# Side-chain requirements of a minibinder against a TonB C-terminal domain protein

The surface covered by the binder comprised two neighbouring stretches of a TonB C-terminal domain-containing protein from Hyphomicrobiales. One was a short, largely nonpolar helical segment with its flanking loops, and the other was a longer helix bearing several acidic side chains.

Target sequence: MVNRVLGILVMSAVATTASAGDSLNQYILERAASCWTTPTAMRGISFSADVHVSFTREGHVSAIEVVDVEPQTETFKGLANDFAEALKRCSPYVTEGMNEMNLTLSWPL

Starting minibinder, 75 residues: MSIKDYTVDVVREMVKALDDAADIIFVFQLLVDVTGNKKLKELFEKHLGEKDSYSEYDIEAEEVRKIVLNSLDEV

The predicted pose of the binder on its target:
Amino acid sequence: MVNRVLGILVMSAVATTASAGDSLNQYILERAASCWTTPTAMRGISFSADVHVSFTREGHVSAIEVVDVEPQTETFKGLANDFAEALKRCSPYVTEGMNEMNLTLSWPL
Amino acid sequence: MSIKDYTVDVVREMVKALDDAADIIFVFQLLVDVTGNKKLKELFEKHLGEKDSYSEYDIEAEEVRKIVLNSLDEV
């Protein structure tokens, strides 16, 4: 939690230095998408999902949590879970030493 | 096509043409969510139950197609 207002940290500005993480996020999303068998009917449909993912030191996915989907419907929860399975299927990843990440999938990529 | 364009008639024609069970289930659930139709929701839950993802369904495409087409005919 970096949002403590206890005047402690201009560390909120640290979030703006996540540009290297943005490149890593895009790499992971694109690689996972290559393992993702999407429903044919998804053409022309937009959605987003926030996924929290944990990695081993070797870059294998060890845990995934779908944190949110937009629209918040059972349909798009199902799609996000399918994406999470694709993320596991495309393991391992080059994670640059990160053991966990928050990914935002914005479909279409 | 936006999700708001999904109607019973559109989905019926899509279901006739789709080859994969996961695709058929996806469009049926999307119709349920877009329309808010309580009868379709009941039929989805009754015949397909709820799974966490579309890849967890272990049903032949032709059986799913029959379930969905029959369900659409009830509304």
């Amino acid at each position: 939690m970096v949002n403590r207002v206890l005047g402690i940290l201009v560390m909120s500005a640290v979030a703006t230095t996540a540009s290297a993480g943005d490149s890593l996020n895009q790499y992971i999303l694109e690689r996972a998408a290559s393992c993702w068998t999407t429903p044919t009917a998804m053409r022309g449909i937009s959605f987003s999902a926030d996924v929290h993912v944990s990695f081993t030191r070797e870059g294998h996915v060890s845990a995934i949590e779908v944190v949110d989907v937009e629209p918040q419907t059972e349909t798009f929860k199902g799609l996000a879970n399918d994406f999470a399975e694709a993320l596991k299927r495309c393991s391992p990843y080059v994670t640059e030493g990160m053991n966990e990440m928050n990914l935002t999938l914005s479909w279409p990529l | 096509m936006s999700i708001k364009d999904y109607t019973v008639d559109v989905v019926r024609e899509m279901v006739k043409a789709l080859d994969d069970a996961a695709d058929i289930i996806f469009v049926f659930q999307l119709l349920v969510d877009v329309t808010g139709n309580k009868k379709l929701k009941e039929l989805f839950e009754k015949h397909l139950g709820e799974k966490d993802s579309y890849s967890e369904y272990d049903i032949e495409a032709e059986e799913v197609r029959k379930i969905v087409l029959n369900s659409l005919d009830e509304v």

All structures and binding outcomes described here were computed, and none was measured. Each trial applied one or more swaps to the best design so far, termed the template. Residues belong to the binder unless assigned to the target.

## 1. p.Tyr54His

With p.Tyr54His, predicted affinity fell far below that of the template. The loop residue Tyr54 had lain against target Gly78, Leu79 and Asp82 and hydrogen-bonded to the backbone of target Thr75. The variant could not be placed reliably, perhaps because histidine offered less reach and less nonpolar surface.

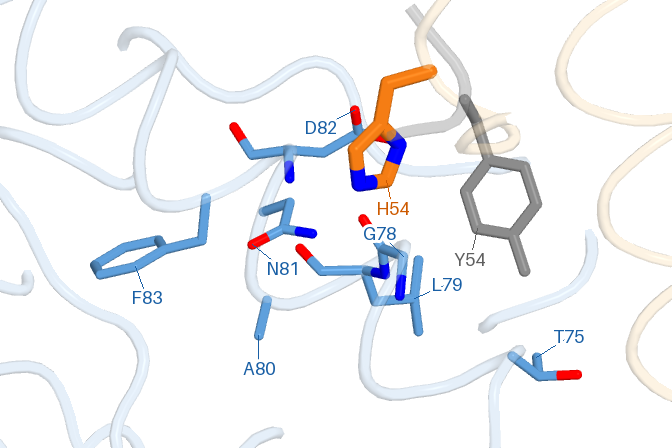
The p.Tyr54His swap overlaid on the template pose near target Thr75, Gly78, Leu79 and Asp82, with the old side chain gray, the new one orange and target residues blue. Here and below, any dashes link polar atoms that lie close in one sampled model; a bond that most other predictions lack is treated as absent in the text.

## 2. p.Asp23Arg and p.Ser53Ile

Combining p.Asp23Arg with p.Ser53Ile led to a large loss of predicted affinity. Asp23, in helix 2, had hydrogen-bonded to the backbone and side chain of target Thr40, and the loop residue Ser53 to target Asp82. No dependable complex emerged, and either the bulky charge reversal or the missing hydroxyl could have been responsible.

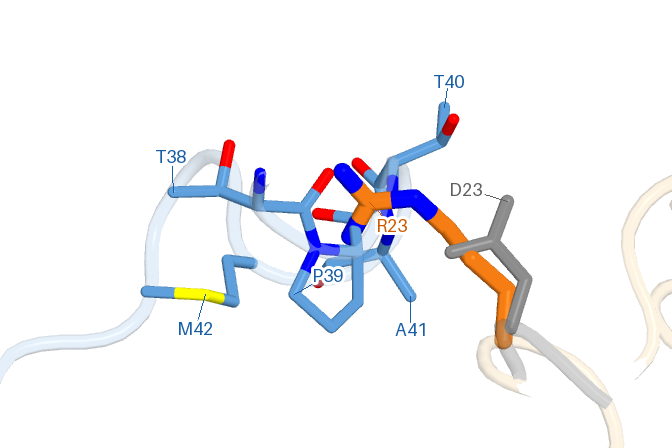
The p.Asp23Arg swap overlaid on the template pose beside target Pro39, Thr40 and Ala41.

## 3. p.Asp52Lys

The p.Asp52Lys variant's predicted affinity increased, and it became the template. This loop position kept its backbone hydrogen bond to target Asn81, and lysine added packing against the same residue. A positive charge may also have suited the acidic helix better than a negative one.

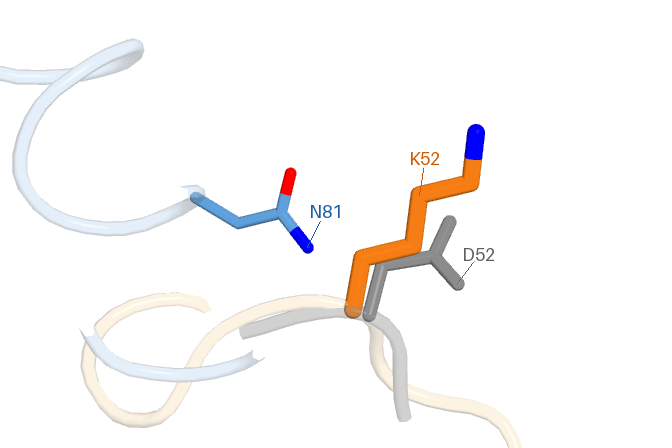
The p.Asp52Lys swap beside target Asn81.

## 4. p.Asp23Glu

Against the target, p.Asp23Glu was predicted to perform far worse than the template. Glutamate reproduced the contacts of aspartate with target Pro39 and Thr40, but Lys52 parted from target Asn81 and Gln29 from target Glu74. The extra methylene may have nudged the binder out of register, at a cost that new packing elsewhere did not repay.

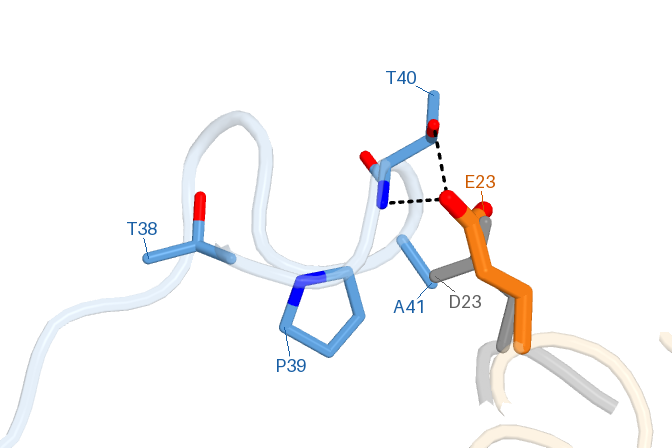
The p.Asp23Glu swap beside target Pro39 and Thr40.

## 5. p.Gln29Tyr and p.Tyr54Asn

With p.Gln29Tyr and p.Tyr54Asn, modelled affinity diminished sharply. Gln29, in helix 2, had rested against target Glu74 and Thr75, whereas tyrosine only hydrogen-bonded to the former. Asn54 held none of the aromatic ring's contacts, and the binder shifted, its N-terminus pairing with the backbone of target Gly44 and Ser46. The effects of the two swaps could not be separated.

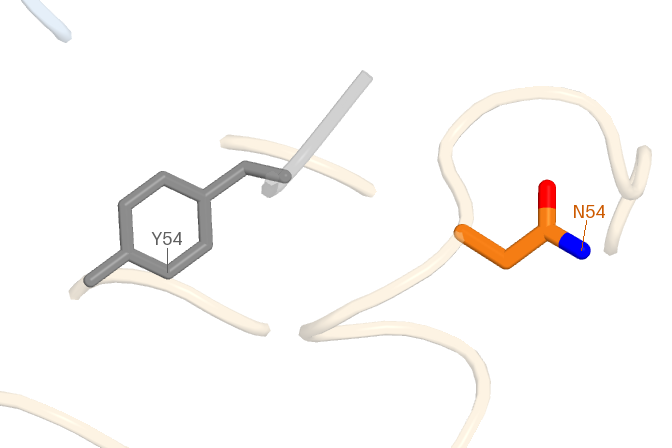
The p.Tyr54Asn swap, with the old binder overlaid on the new pose and no target residue near enough to draw.

## 6. p.Asp33Thr

The p.Asp33Thr swap brought a large predicted loss of affinity. Asp33, in helix 2, had hydrogen-bonded to the backbone of target Glu74 and Thr75, where the longer helix begins. Carboxylates suit the exposed amide groups at such helix ends, so the failure to obtain a credible complex plausibly reflected a cap that short, neutral threonine could not supply.

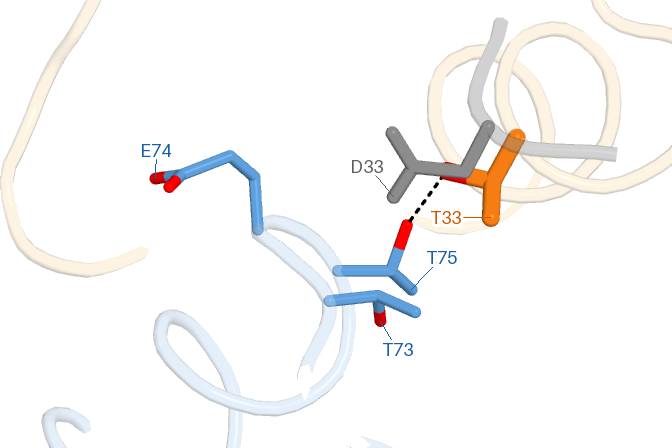
The p.Asp33Thr swap near target Thr73, Glu74 and Thr75.

## 7. p.Ser53Arg and p.Tyr54Lys

The computed affinity of the variant carrying p.Ser53Arg and p.Tyr54Lys decreased greatly. The original pair had covered the target helix from Thr75 to Asp82, whereas the variant's position was uncertain. Positive charge near the acidic surface apparently could not replace the fit of a small residue and an aromatic ring.

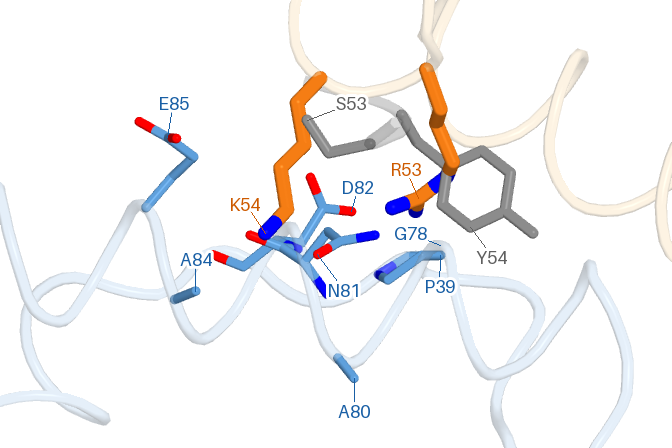
The p.Ser53Arg and p.Tyr54Lys swaps overlaid on the template pose near target Gly78, Asn81, Asp82 and Glu85.

## 8. p.Glu50Gln

The p.Glu50Gln variant was predicted to perform far better than the template and replaced it. The loop residue Glu50 had made no lasting contact, but glutamine settled against target Glu74, while Ser53 and Ser55 gained hydrogen bonds to target Glu85. Because the swap removed a charge with little change in shape, relief of repulsion was the likely cause.

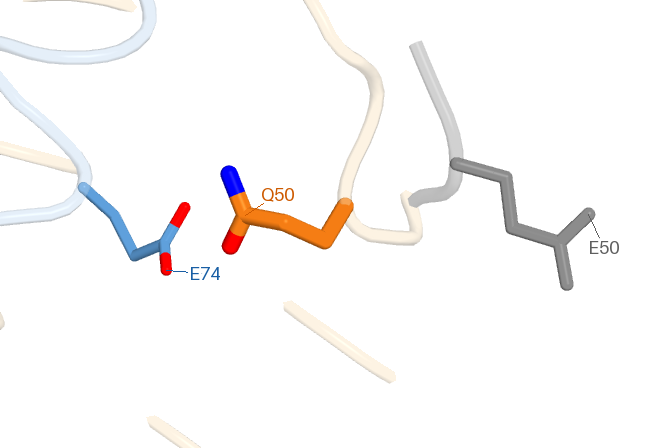
The p.Glu50Gln swap beside target Glu74.

## 9. p.Ser55Ala

With p.Ser55Ala, predicted affinity dropped steeply. The loop backbone still bonded to target Asp82, but the hydroxyl's bonds to target Asp82 and Glu85 disappeared, as did the bond from Ser53 to the latter. This small hydrogen-bond donor seemed to secure the loop against both carboxylates.

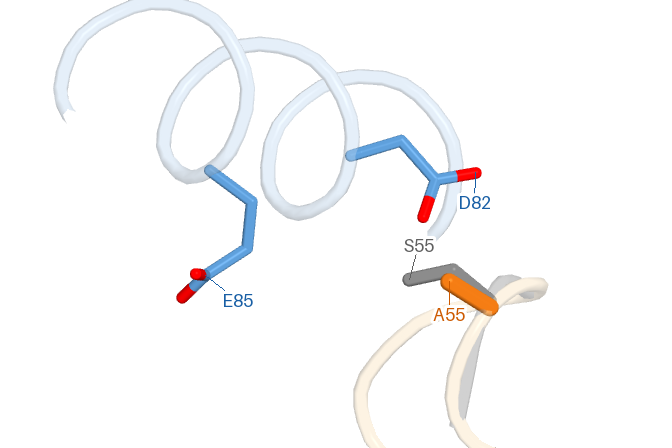
The p.Ser55Ala swap beside target Asp82 and Glu85.

## 10. p.Phe26Leu and p.Leu30Asn

Together, p.Phe26Leu and p.Leu30Asn produced a large loss of modelled affinity. From helix 2, Phe26 had bridged both stretches, touching target Pro39, Ala41, Met42, Ile45, Thr75 and Leu79, while Leu30 met target Thr75. No trustworthy arrangement was found, possibly because this nonpolar centre had become both smaller and more polar.

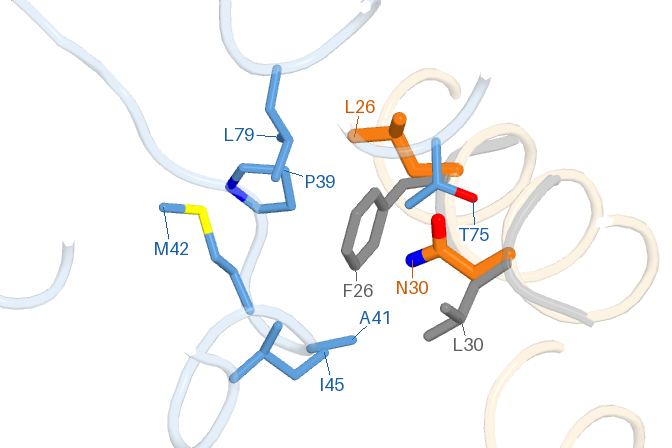
The p.Phe26Leu and p.Leu30Asn swaps overlaid on the template pose near target Pro39, Met42, Ile45, Thr75 and Leu79.

## 11. p.Leu30Val

The p.Leu30Val variant's expected affinity decreased greatly. Leucine had packed against target Thr75 and bonded to it through the backbone, but with valine the complex was poorly defined. Hydrophobicity alone therefore seemed insufficient, as valine is shorter and its β-branching is less favourable in a helix.

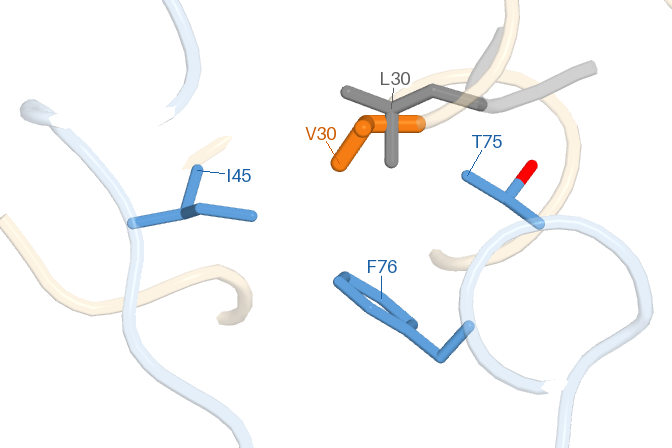
The p.Leu30Val swap near target Ile45, Thr75 and Phe76.

## 12. p.Asp23Gly and p.Asp33Glu

The variant with p.Asp23Gly and p.Asp33Glu was predicted to perform far worse than the template. Gly23 only grazed the target, and Asp20 took over the hydrogen bonds to target Thr40. Glu33 preserved the helix cap and added a bond to target Thr73, yet Tyr6 and Gln29 lost hydrogen bonds. The new contacts apparently did not compensate, although neither swap was tested alone.

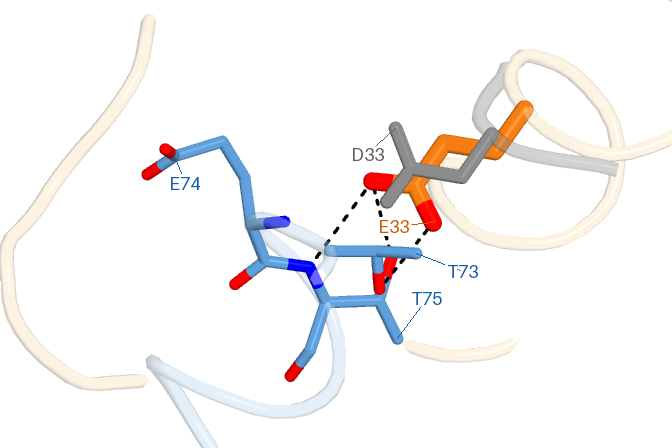
The p.Asp33Glu swap beside target Thr73, Glu74 and Thr75.

## 13. p.Lys52Gln

With p.Lys52Gln, predicted affinity stayed about level, and the template kept its lysine. Glutamine retained the backbone bond to target Asn81 without the packing. The earlier gain at this position may thus have owed more to removing aspartate than to the charge or packing of lysine.

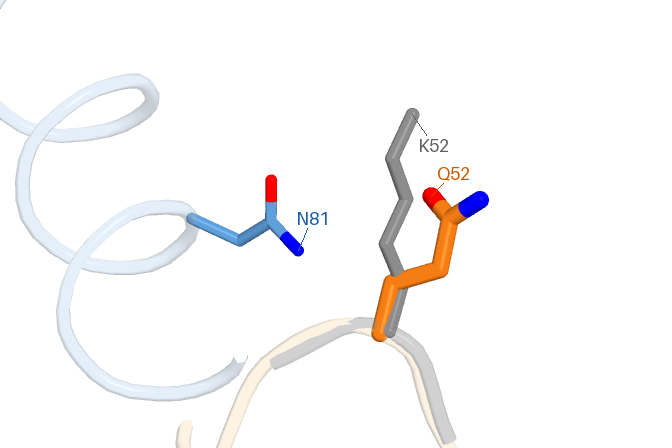
The p.Lys52Gln swap beside target Asn81.

## 14. p.Asp33Glu and p.Tyr54Phe

Pairing p.Asp33Glu with p.Tyr54Phe gave a loss of predicted affinity. Phenylalanine stayed against target Gly78 and Leu79 but lacked the hydroxyl that had bonded to the backbone of target Thr75. Glu33 again capped the helix, and Tyr6 and Gln29 lost the same contacts as in trial 12. That recurrence hinted at a disturbance from the longer acid, without establishing which swap caused the decline.

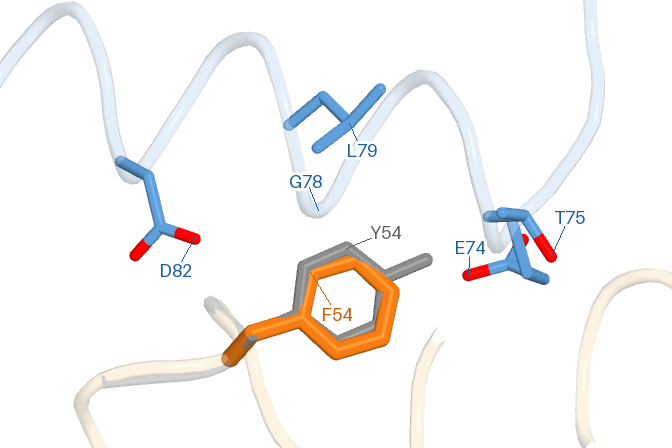
The p.Tyr54Phe swap near target Thr75, Gly78, Leu79 and Asp82.

## 15. p.Gln29Asn

The p.Gln29Asn variant's computed affinity decreased sharply. The shorter amide kept its contacts with target Thr75 but no longer reached target Glu74, whose backbone also lost its bond to Asp33. The length of glutamine appeared to help seat helix 2 against the start of the target helix.

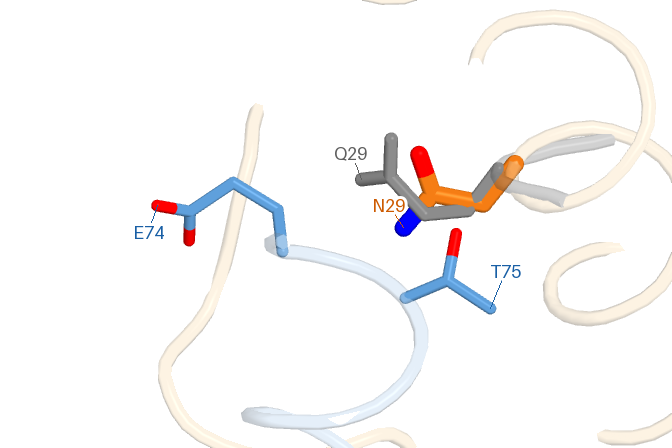
The p.Gln29Asn swap beside target Glu74 and Thr75.

## 16. p.Gln29Leu and p.Glu56Trp

Against the target, the variant with p.Gln29Leu and p.Glu56Trp was predicted to fare far worse than the template. Gln29 had contacted target Glu74 and Thr75, whereas the loop residue Glu56 had no stable partner. Without a reliable model of the complex, the contacts could not distinguish loss of the amide from addition of a bulky ring.

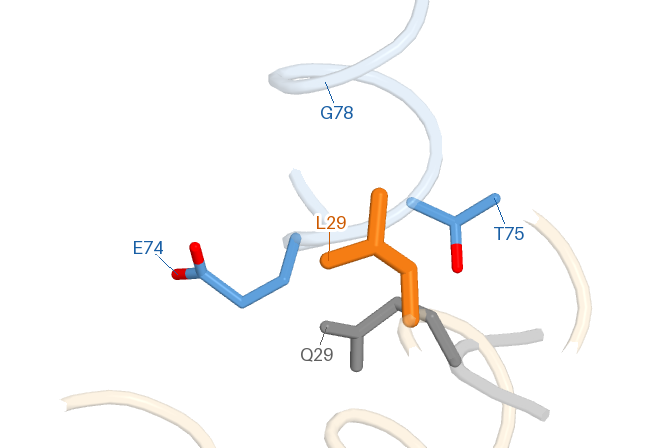
The p.Gln29Leu swap near target Glu74, Thr75 and Gly78.

## 17. p.Tyr6Lys

With p.Tyr6Lys, modelled affinity diminished relative to the template. In the N-terminal loop, Tyr6 had hydrogen-bonded to the backbone of target Ala41 and leaned on target Ile45. Lysine made no persistent contact, suggesting that a flexible, charged side chain was poorly matched to this nonpolar edge.

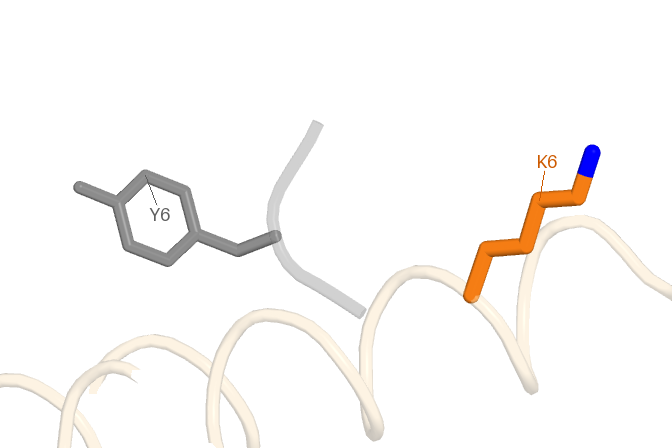
The p.Tyr6Lys swap, with the old binder overlaid on the new pose and no target residue near enough to draw.

## 18. p.Leu18Tyr and p.Glu63Asp

The combination of p.Leu18Tyr and p.Glu63Asp yielded a gain in predicted affinity, and both swaps entered the template. The loop residue Leu18 had scarcely reached target Thr40, whereas tyrosine packed against it, although Tyr6 lost its bond to target Ala41. Position 63, in helix 4, had no lasting target contact before or after. The larger ring was the likelier contributor, but its effect was not isolated.

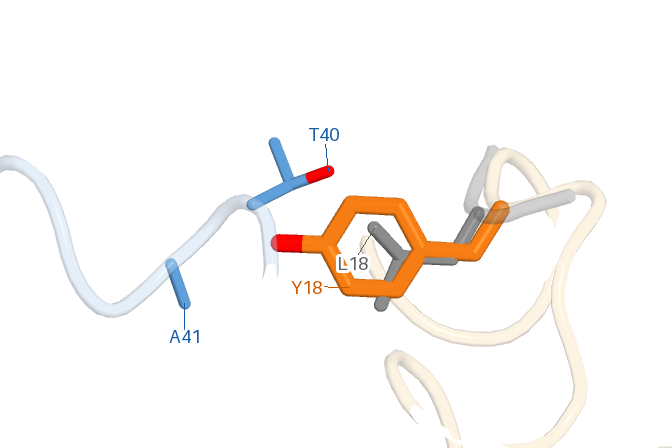
The p.Leu18Tyr swap beside target Thr40 and Ala41.

## 19. p.Ser53Asn

The p.Ser53Asn variant's predicted affinity decreased greatly. Asparagine still lay against target Asn81 and Asp82 but lacked serine's bond to target Glu85. Ser55 also lost its bonds to target Asp82, and Tyr54 its packing against target Thr75, suggesting that the larger side chain unseated the loop.

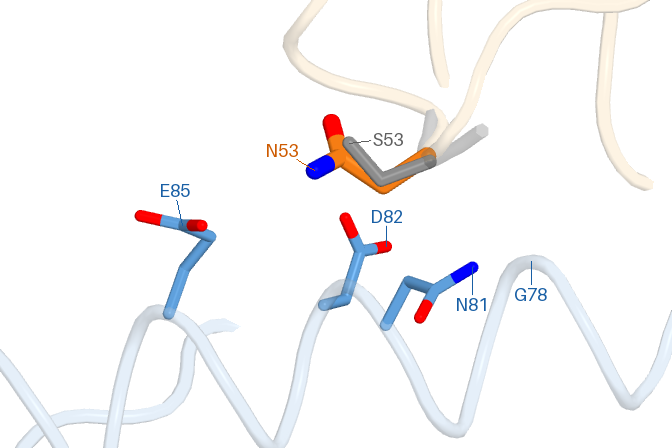
The p.Ser53Asn swap near target Asn81, Asp82 and Glu85.

## The resulting design and the target's preferences

The best design came from trial 18 and carried p.Leu18Tyr, p.Glu50Gln, p.Asp52Lys and p.Glu63Asp. Its interface was modelled with confidence, and its predicted binding was far better than that of the starting design.

Final sequence: MSIKDYTVDVVREMVKAYDDAADIIFVFQLLVDVTGNKKLKELFEKHLGQKKSYSEYDIEAEDVRKIVLNSLDEV

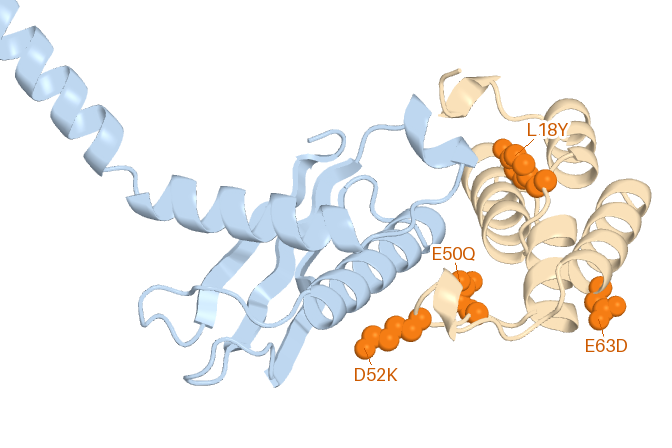
The final complex, with the target pale blue, the binder pale orange and side chains differing from the start shown as orange spheres.

In helix 2, the predictions favoured a nonpolar centre of Phe26 and Leu30, although Phe26 was never changed alone. Around it they favoured precise side-chain lengths: Asp23 at target Thr40, Gln29 reaching target Glu74, and Asp33 capping the target helix. At the nonpolar edge, tyrosine was preferred to lysine at position 6 and probably helped at position 18.

Along the acidic helix, the predictions favoured Tyr54, which combined ring packing with a hydrogen bond, flanked by the small hydroxyls of Ser53 and Ser55. They also favoured glutamine at position 50 and either lysine or glutamine at position 52. The features to avoid, by the same predictions, were acids at positions 50 and 52, extra length at 23, shorter side chains at 29 and 30, loss of the carboxylate at 33, added bulk at 53, replacement of the tyrosine at 54 and loss of the hydroxyl at 55.